# Antibody variants against Synechocystis ssr2439

A glutamate on a helix of ssr2439, an uncharacterized Synechocystis protein, stood out in the starting model, paired with two arginines of an antibody Fv. All structures and binding changes described here came from computer prediction, with nothing measured at the bench.

Target: MQAQTFSHLHSQSSQRTTEVTLYLTIPESYRQEPIVTQLVSRYQLQVNILAATLGTNGGQGQFKLTLIGHAQAINNALAYLEQLQVTIVLDQESDGW

Starting antibody: VH: QVQLVQSGAEVKKPGSSVKVSCKASGGTFSRYFINWVRQAPGQGLEWMGGISIRINTANYAQKFQGRVTITADKSTSTAYMELSSLRSEDTAVYYCARGINGVEDSGATMDVWGQGTTVTVSS VL: QSVLTQPPSASGTPGQRVTISCSGSSSNIGSDSVNWYQQLPGTAPKLLIYDNNKRPSGVPDRFSGSKSGTSASLAISGLQSEDEADYYCAAYDDDDESTVFGGGIKLTVL

Modelled complex:
């Protein structure tokens, strides 16, 4: 039962994680691409899907996501999405001012 | 074509603060991640923290948490690092460096560096 | 001292091949890409190798990088006098959530 000790260490040493809420519009041409799951696997982010809209016969995918992780990882993930020309709108409530 | 130009050298007394600027030209500043790295005389490189300009969020090395503040001003394309409660051990060259806006790179890659700002802390 | 371990110095003669090592752990080199920086005396560091073995534009192909397990290496073939510099390995460390550097290695060209 050694896994609990490692989990508690990660929990107690948890850093100040950054949360960013955003909307993605994923073009129909990318519908079969694992874009959302790549944010997790490639950038080591946690992703909460707050809302999602997908058509049954195509069309754009729309997601409201919260990305959780280190600021540099979030920055890199946003750059990745922009290189794919995914439309990104940051939630103004999460930006502060 | 991207350049980072830092503010000039500073001489400070112990207990004071210093704020170093890093002005970017070229590229799209709002998409940068700006790192701050220091180097004490005869010593190696030490990461202090960095800021994602787009989400206006900074992360700090644990050693500097509570003493360092990293900010940015999008309207002037300038990042800032402020180090408080200075001591003689803080005498160093302070660099800003852009993280690559790369899709496949980890967060440790710094492709453009400022010229460095010497901060001397002496009584 | 430094999170990543490098020998403090190395030397070679012009034309030789030199290999510079960097040792880390599973939380950094073992799980993230390694970058290498060259620092000429009195100058800012310069990116030499990124993503373990890739060269930015303008870096000669006589510089090469590799990674195995928790260790990384920088090789310099055809050593030249202008290669006399300090060399740093760097990686992101998942546990520290920070970029970590090696202590640097001073390369002397005889």
């Amino acid at each position: 039962m050694q896994a609990q000790t490692f989990s508690h260490l990660h929990s107690q040493s948890s850093q100040r994680t950054t949360e960013v809420t955003l909307y993605l519009t994923i073009p129909e041409s990318y519908r079969q691409e694992p874009i959302v799951t790549q944010l997790v696997s490639r950038y080591q982010l946690q992703v909460n899907i707050l809302a999602a809209t997908l058509g049954t016969n195509g069309g754009q995918g729309q997601f409201k996501l919260t990305l959780i992780g280190h600021a540099q990882a979030i920055n890199n993930a946003l750059a990745y999405l922009e290189q794919l020309q995914v439309t990104i709108v940051l939630d103004q409530e999460s930006d502060g001012w | 074509q991207v350049q980072l130009v830092q503010s000039g050298a500073e001489v400070k007394k112990p207990g004071s603060s210093v704020k170093v600027s890093c002005k970017a030209s070229g590229g799209t500043f709002s998409r940068y991640f700006i790192n701050w790295v220091r180097q004490a005389p005869g010593q190696g490189l030490e990461w202090m923290g960095g800021i994602s300009i787009r989400i206006n969020t900074a992360n700090y090395a644990q050693k500097f948490q509570g003493r360092v503040t990293i900010t940015a001003d999008k309207s002037t394309s300038t990042a800032y690092m402020e180090l408080s409660s200075l001591r003689s051990e803080d005498t160093a060259v302070y660099y800003c460096a852009r993280g690559i806006n790369g899709v496949e790179d980890s967060g440790a890659t710094m492709d453009v560096w400022g010229q460095g700002t010497t901060v001397t802390v002496s009584s | 001292q430094s999170v990543l371990t490098q020998p403090p110095s190395a030397s070679g003669t012009p034309g030789q091949r030199v290999t510079i090592s960097c040792s880390g752990s599973s939380s950094n080199i073992g799980s993230d890409s390694v970058n290498w920086y060259q620092q000429l005396p009195g100058t800012a560091p310069k990116l030499l190798i990124y993503d373990n073995n890739k060269r930015p534009s303008g870096v000669p192909d006589r510089f090469s990088g590799s990674k195995s397990g928790t260790s990384a290496s920088l090789a310099i073939s055809g050593l030249q006098s202008e290669d006399e510099a300090d060399y740093y390995c760097a990686a992101y460390d998942d546990d520290d959530e920070s970029t970590v550097f090696g202590g640097g290695i001073k390369l002397t060209v005889l």

Numbering is sequential along each chain, and residues without a heavy-chain or light-chain label, like that glutamate, E82, belong to the target.

Trial 1. Heavy-chain S52I+A58T replaced a serine that touched A71 and hydrogen-bonded to N75, and an alanine with no lasting contact. Predicted affinity rose over the start, making this the current lead. The antibody shifted, and the isoleucine lay against A71, Q72 and N75 while the threonine stayed free. Broader packing probably offset the lost hydrogen bond, though neither replacement was tested alone.

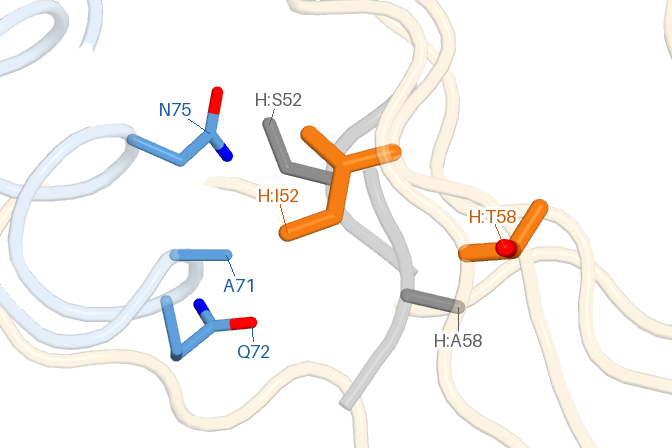
Heavy-chain S52I+A58T near A71, Q72 and N75, with old side chains gray, new ones orange and target residues blue. These views use one predicted model apiece and draw its polar contacts as dashes; a bond that most other predictions lack is treated as absent in the text.

Trial 2. Heavy-chain E104Y+D105H and light-chain E97H removed three acids, which had respectively paired with R42, made backbone hydrogen bonds to Q72 and N76, and paired with R16. Predicted affinity fell sharply against the current lead. No reliable binding arrangement emerged, plausibly because both target arginines lost their salt bridges.

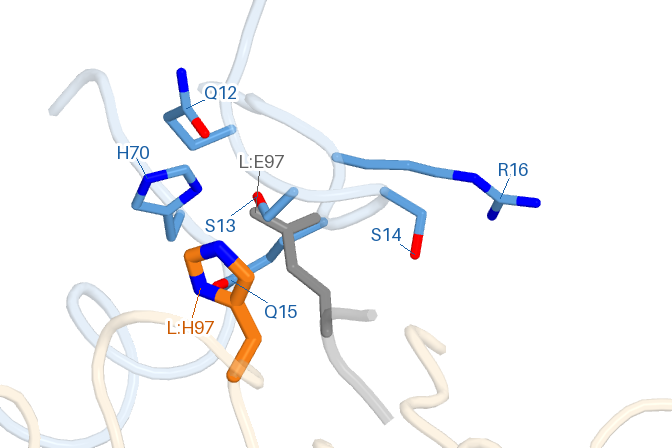
Light-chain E97H with target residues Q12 through R16 and H70.

Trial 3. Heavy-chain R31K+I52A and light-chain E97D altered an arginine paired with E82, the isoleucine on A71, Q72 and N75, and the glutamate paired with R16. The set was predicted to be harmful. In a shifted pose, the lysine kept the E82 salt bridge, the alanine missed Q72, and the aspartate bonded to the backbone of R16 instead of pairing with its charge. Reduced packing or reach could have been responsible.

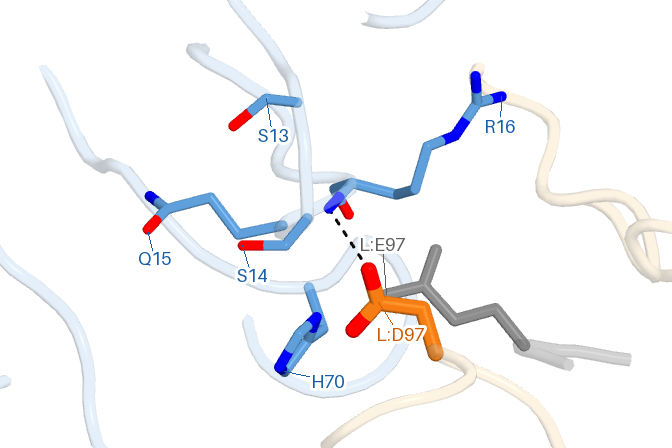
Light-chain E97D beside Q15, R16 and H70.

Trial 4. Heavy-chain S30R+T109Q changed two residues lacking stable contacts, while light-chain E97D shortened the partner of R16. Predicted affinity fell. The new arginine reached E82, the glutamine found no partner, and the aspartate hydrogen-bonded to H70. An extra salt bridge apparently could not make up for losing the one to R16 and some packing on A71, Q72 and I74.

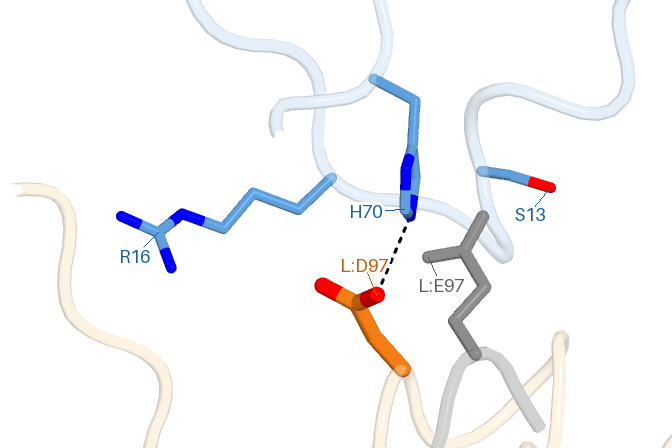
Light-chain E97D among S13, R16 and H70.

Trial 5. Heavy-chain I52A+R54Y exchanged the isoleucine on A71, Q72 and N75 and an arginine that rested on L78 and paired with E82. This was predicted to be harmful. The tyrosine kept L78 and hydrogen-bonded to E82, but the alanine lost Q72, and the shifted pose drew heavy-chain V103 off A79 and Y80. Thinner packing may explain the decline.

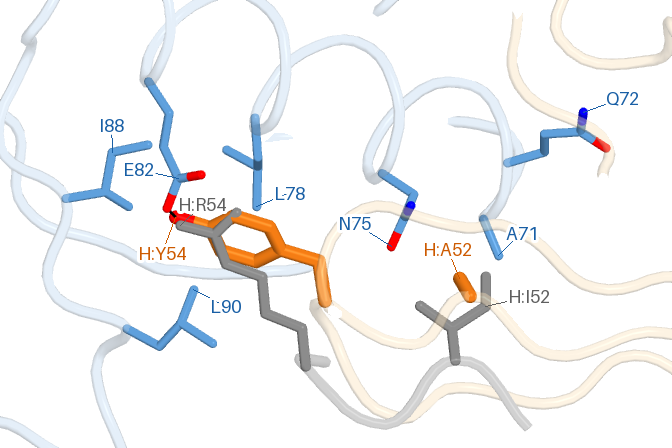
Heavy-chain I52A+R54Y against A71, Q72, N75, L78 and E82.

Trial 6. Heavy-chain I52S+R54Y+D111E changed the same two contact residues, plus an aspartate with no regular partner. The combination was predicted to be harmless, about level with the current lead, which was retained. The pose moved, the serine hydrogen-bonded to N75, the tyrosine again engaged L78 and E82, and the glutamate stayed free. Comparison with trial 5 suggested that serine's hydroxyl offered something alanine lacked, although the third replacement clouded that reading.

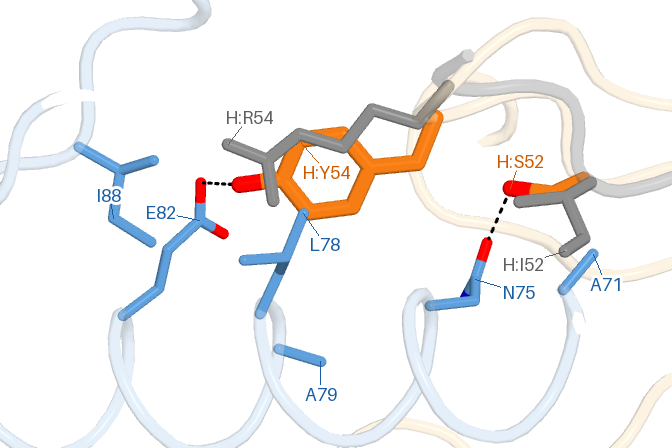
Heavy-chain I52S+R54Y near A71, N75, L78 and E82, with the old antibody overlaid on the new pose.

Trial 7. Heavy-chain R31K+I52A replaced a partner of E82 and the isoleucine spanning A71, Q72 and N75. Predicted affinity fell. As the antibody resettled, the lysine held E82 and the alanine fell short of Q72. The decline in trial 3 therefore did not require its light-chain replacement, and the alanine, shared with trial 5 too, was the likeliest cause.

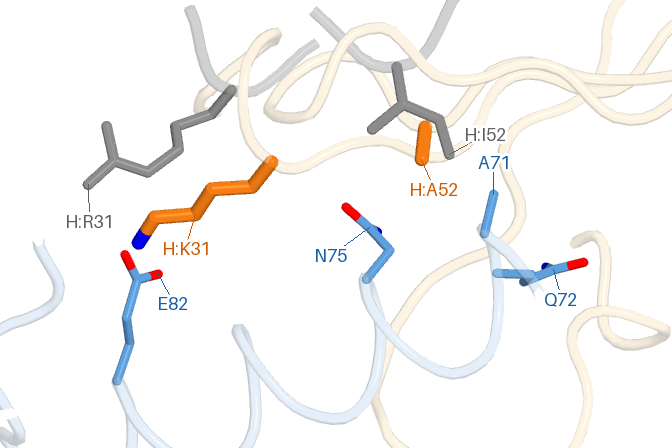
Heavy-chain R31K+I52A with A71, Q72, N75 and E82.

Trial 8. Heavy-chain R54K changed the arginine on L78 and E82, while light-chain D95H+E97S changed an unengaged aspartate and the partner of R16. Together they were predicted to be very harmful. The antibody could not be placed with confidence. Disturbing charge pairs at both ends of the site may have been too much.

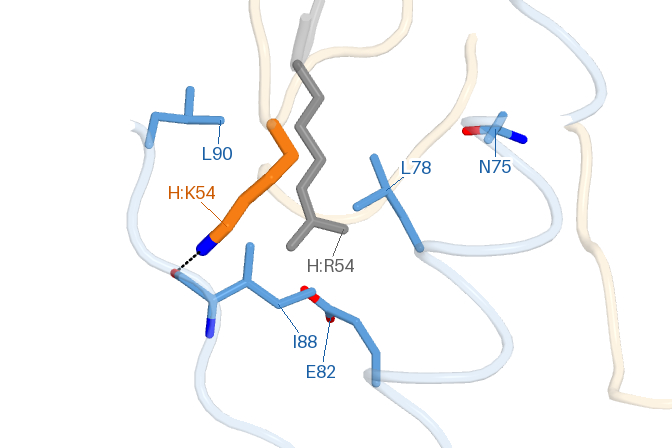
Heavy-chain R54K near N75, L78, E82, I88 and L90.

Trial 9. Heavy-chain V103Q+E104R replaced a valine that lay on A79 and Y80, its backbone bonded to Y43, and the glutamate paired with R42. A steep fall in predicted affinity followed, leaving no trustworthy pose. Putting a positive charge opposite R42 was a plausible cause, though the valine's loss could have contributed.

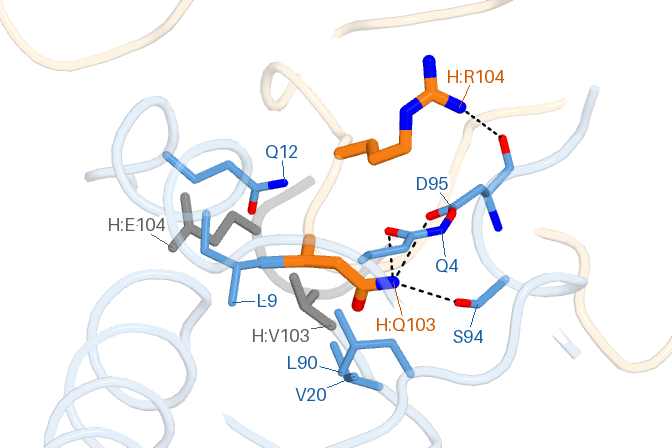
Heavy-chain V103Q+E104R with target residues including Q4, L9, V20 and L90, the old antibody overlaid on the new pose.

Trial 10. Light-chain Y92L replaced a tyrosine that had no consistent contact in the current lead. It was predicted to be helpful and was carried forward. The leucine touched Q72, and the backbones of light-chain D94 and light-chain D95 gained hydrogen bonds to H70 and R16, respectively. The smaller side chain probably let this loop settle closer.

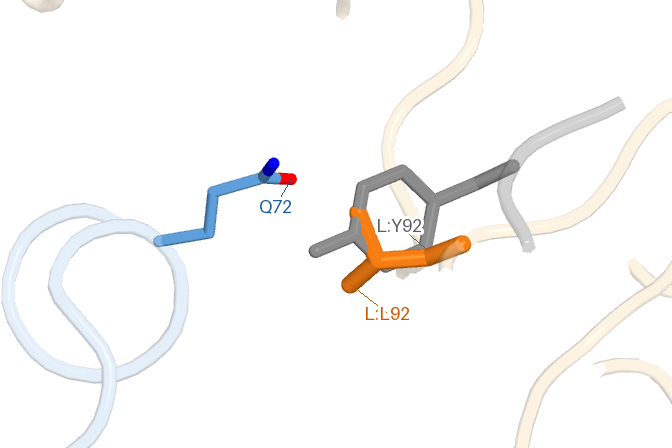
Light-chain Y92L beside Q72.

Trial 11. Heavy-chain N59E and light-chain E97L changed an asparagine bonded to R16 and a glutamate now bonded to H70 and the backbone of A71. Predicted affinity fell. The pose shifted, the new glutamate bonded to Q72, the leucine leaned on Q15 and H70, and the light-chain contacts gained in trial 10 disappeared. A leucine side chain cannot hydrogen-bond, which may have loosened this polar edge.

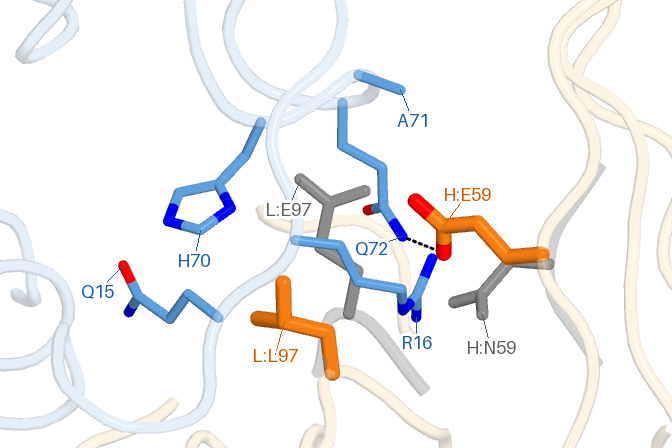
Heavy-chain N59E and light-chain E97L with Q15, R16, H70, A71 and Q72.

Trial 12. Heavy-chain V103T+E104W and light-chain E97D replaced the valine on Y80, a glutamate then only grazing R42, and the glutamate on H70 and A71. The predicted harm was large, and no dependable complex formed. A bulky tryptophan near R42 or the shortened acid might have been responsible, but their effects could not be separated.

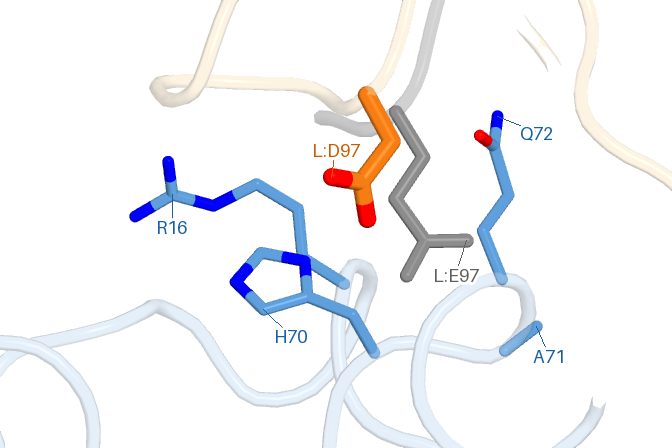
Light-chain E97D near R16, H70, A71 and Q72.

Trial 13. Heavy-chain R54N+N101D changed the arginine on L78 and E82 and an asparagine that brushed N75 and N76. Predicted affinity fell far below that of the current lead, and the pose became uncertain. Asparagine lacks arginine's reach and charge, which likely cost the hold on E82, though the added acid may also have mattered.

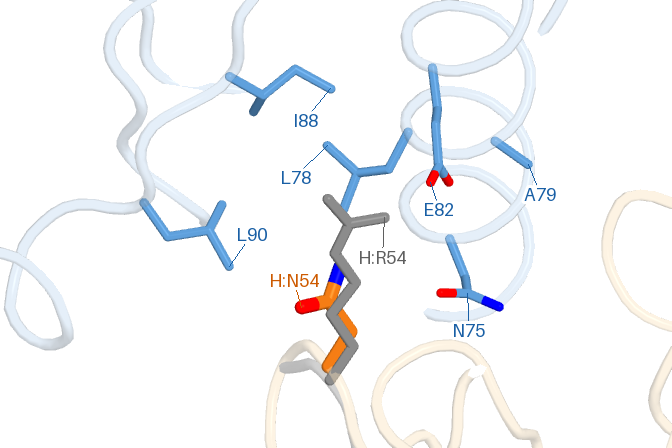
Heavy-chain R54N facing N75, L78, A79 and E82.

Trial 14. Heavy-chain T57N+V103P+D105A replaced a threonine that skimmed R16, T18 and A71, the valine on Y80, and an aspartate by then without a stable partner. Predicted affinity rose greatly, and all three entered the current lead. The asparagine hydrogen-bonded to R16 and T18 and touched A71, while the proline nestled against Y80 and Q83. The backbones of the proline, the alanine and heavy-chain G107 bonded to Y43, N76 and Q72, respectively. Proline may have steadied its loop while the amide secured the polar edge, but the credit belonged to the set.

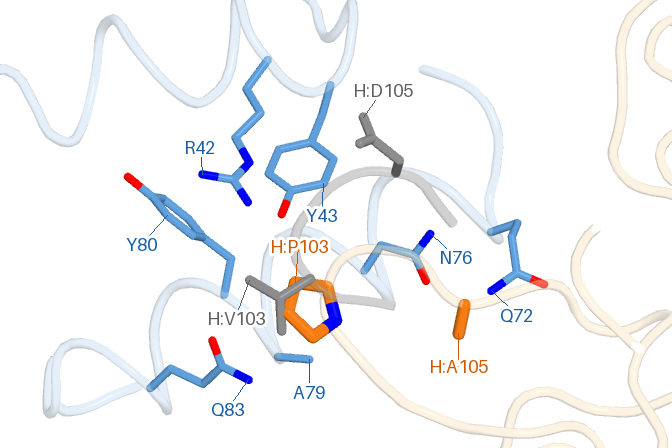
Heavy-chain V103P+D105A with R42, Y43, Q72, N76, Y80 and Q83.

Trial 15. Heavy-chain F33L replaced a ring resting on Q72. Predicted affinity was essentially unchanged, so the current lead stayed. The leucine made only glancing contact with Q72 and N75, while hydrogen bonds to Q15, H70 and Q92 appeared elsewhere. Perhaps the ring contributed little, or those bonds compensated.

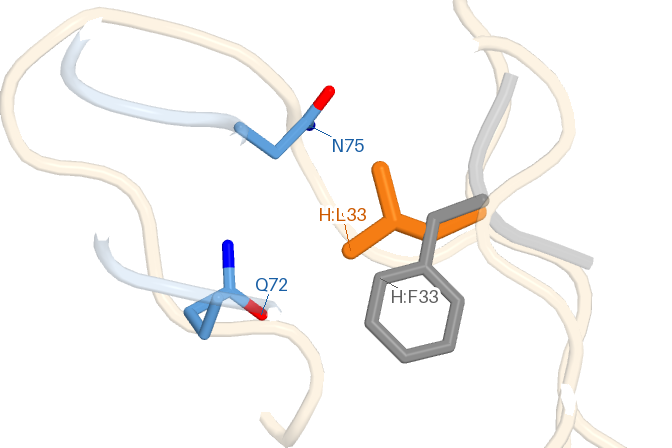
Heavy-chain F33L beside Q72 and N75.

Trial 16. Heavy-chain R31P+N57A+P103Q replaced a partner of E82, the asparagine bonded to R16 and T18, and the proline on Y80 and Q83. The trio was predicted to be harmful. The new proline's backbone bonded to N75, the alanine met S94 and W97, and the glutamine bonded to R42 and Q83 while covering A79 and Y80. These contacts apparently did not repay the lost salt bridge and asparagine hydrogen bonds.

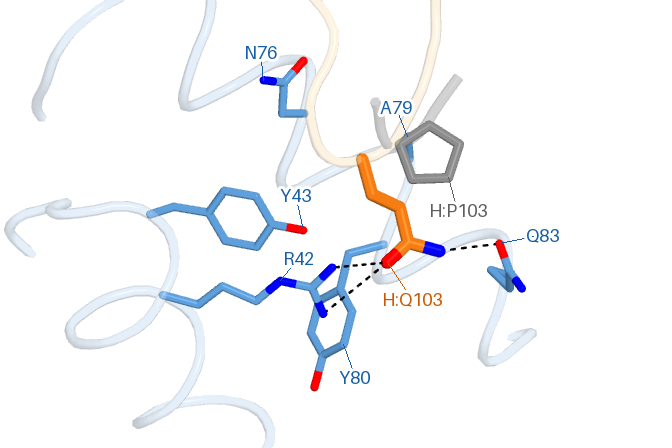
Heavy-chain P103Q among R42, Y43, A79, Y80 and Q83.

The best design overall was that of trial 14, with predicted affinity far above the start. It carried heavy-chain S52I+T57N+A58T+V103P+D105A and light-chain Y92L.

Final antibody: VH: QVQLVQSGAEVKKPGSSVKVSCKASGGTFSRYFINWVRQAPGQGLEWMGGIIIRINNTNYAQKFQGRVTITADKSTSTAYMELSSLRSEDTAVYYCARGINGPEASGATMDVWGQGTTVTVSS VL: QSVLTQPPSASGTPGQRVTISCSGSSSNIGSDSVNWYQQLPGTAPKLLIYDNNKRPSGVPDRFSGSKSGTSASLAISGLQSEDEADYYCAALDDDDESTVFGGGIKLTVL

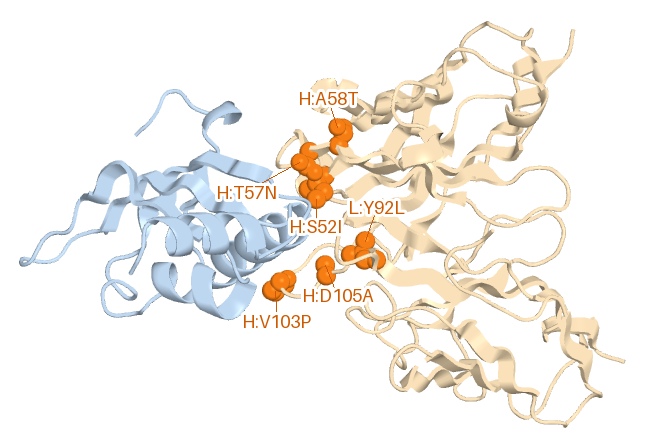
The whole final complex, with the target pale blue, the antibody pale orange and side chains differing from the start as orange spheres.

The predictions favored a packed center flanked by complementary charges. At the center, heavy-chain I52 covered A71 and N75, and heavy-chain I55 covered V20 and A71. On the flanks, heavy-chain R31 and heavy-chain R54 paired with E82, heavy-chain E104 with R42, and light-chain E97 with R16. The favored design also offered amides to R16 from heavy-chain positions 57 and 59, a proline to Y80 and Q83 from heavy-chain position 103, and a leucine at light-chain position 92 that seemed to help its loop make backbone hydrogen bonds.

There was some latitude: leucine was tolerated at heavy-chain position 33, as were serine and tyrosine at heavy-chain positions 52 and 54 in one combination. The predictions disfavored alanine at heavy-chain position 52, lysine or asparagine at heavy-chain position 54, and every variant that replaced heavy-chain E104 or light-chain E97. Each of those cautions rested on combined replacements, so the blame on any single position remained an inference.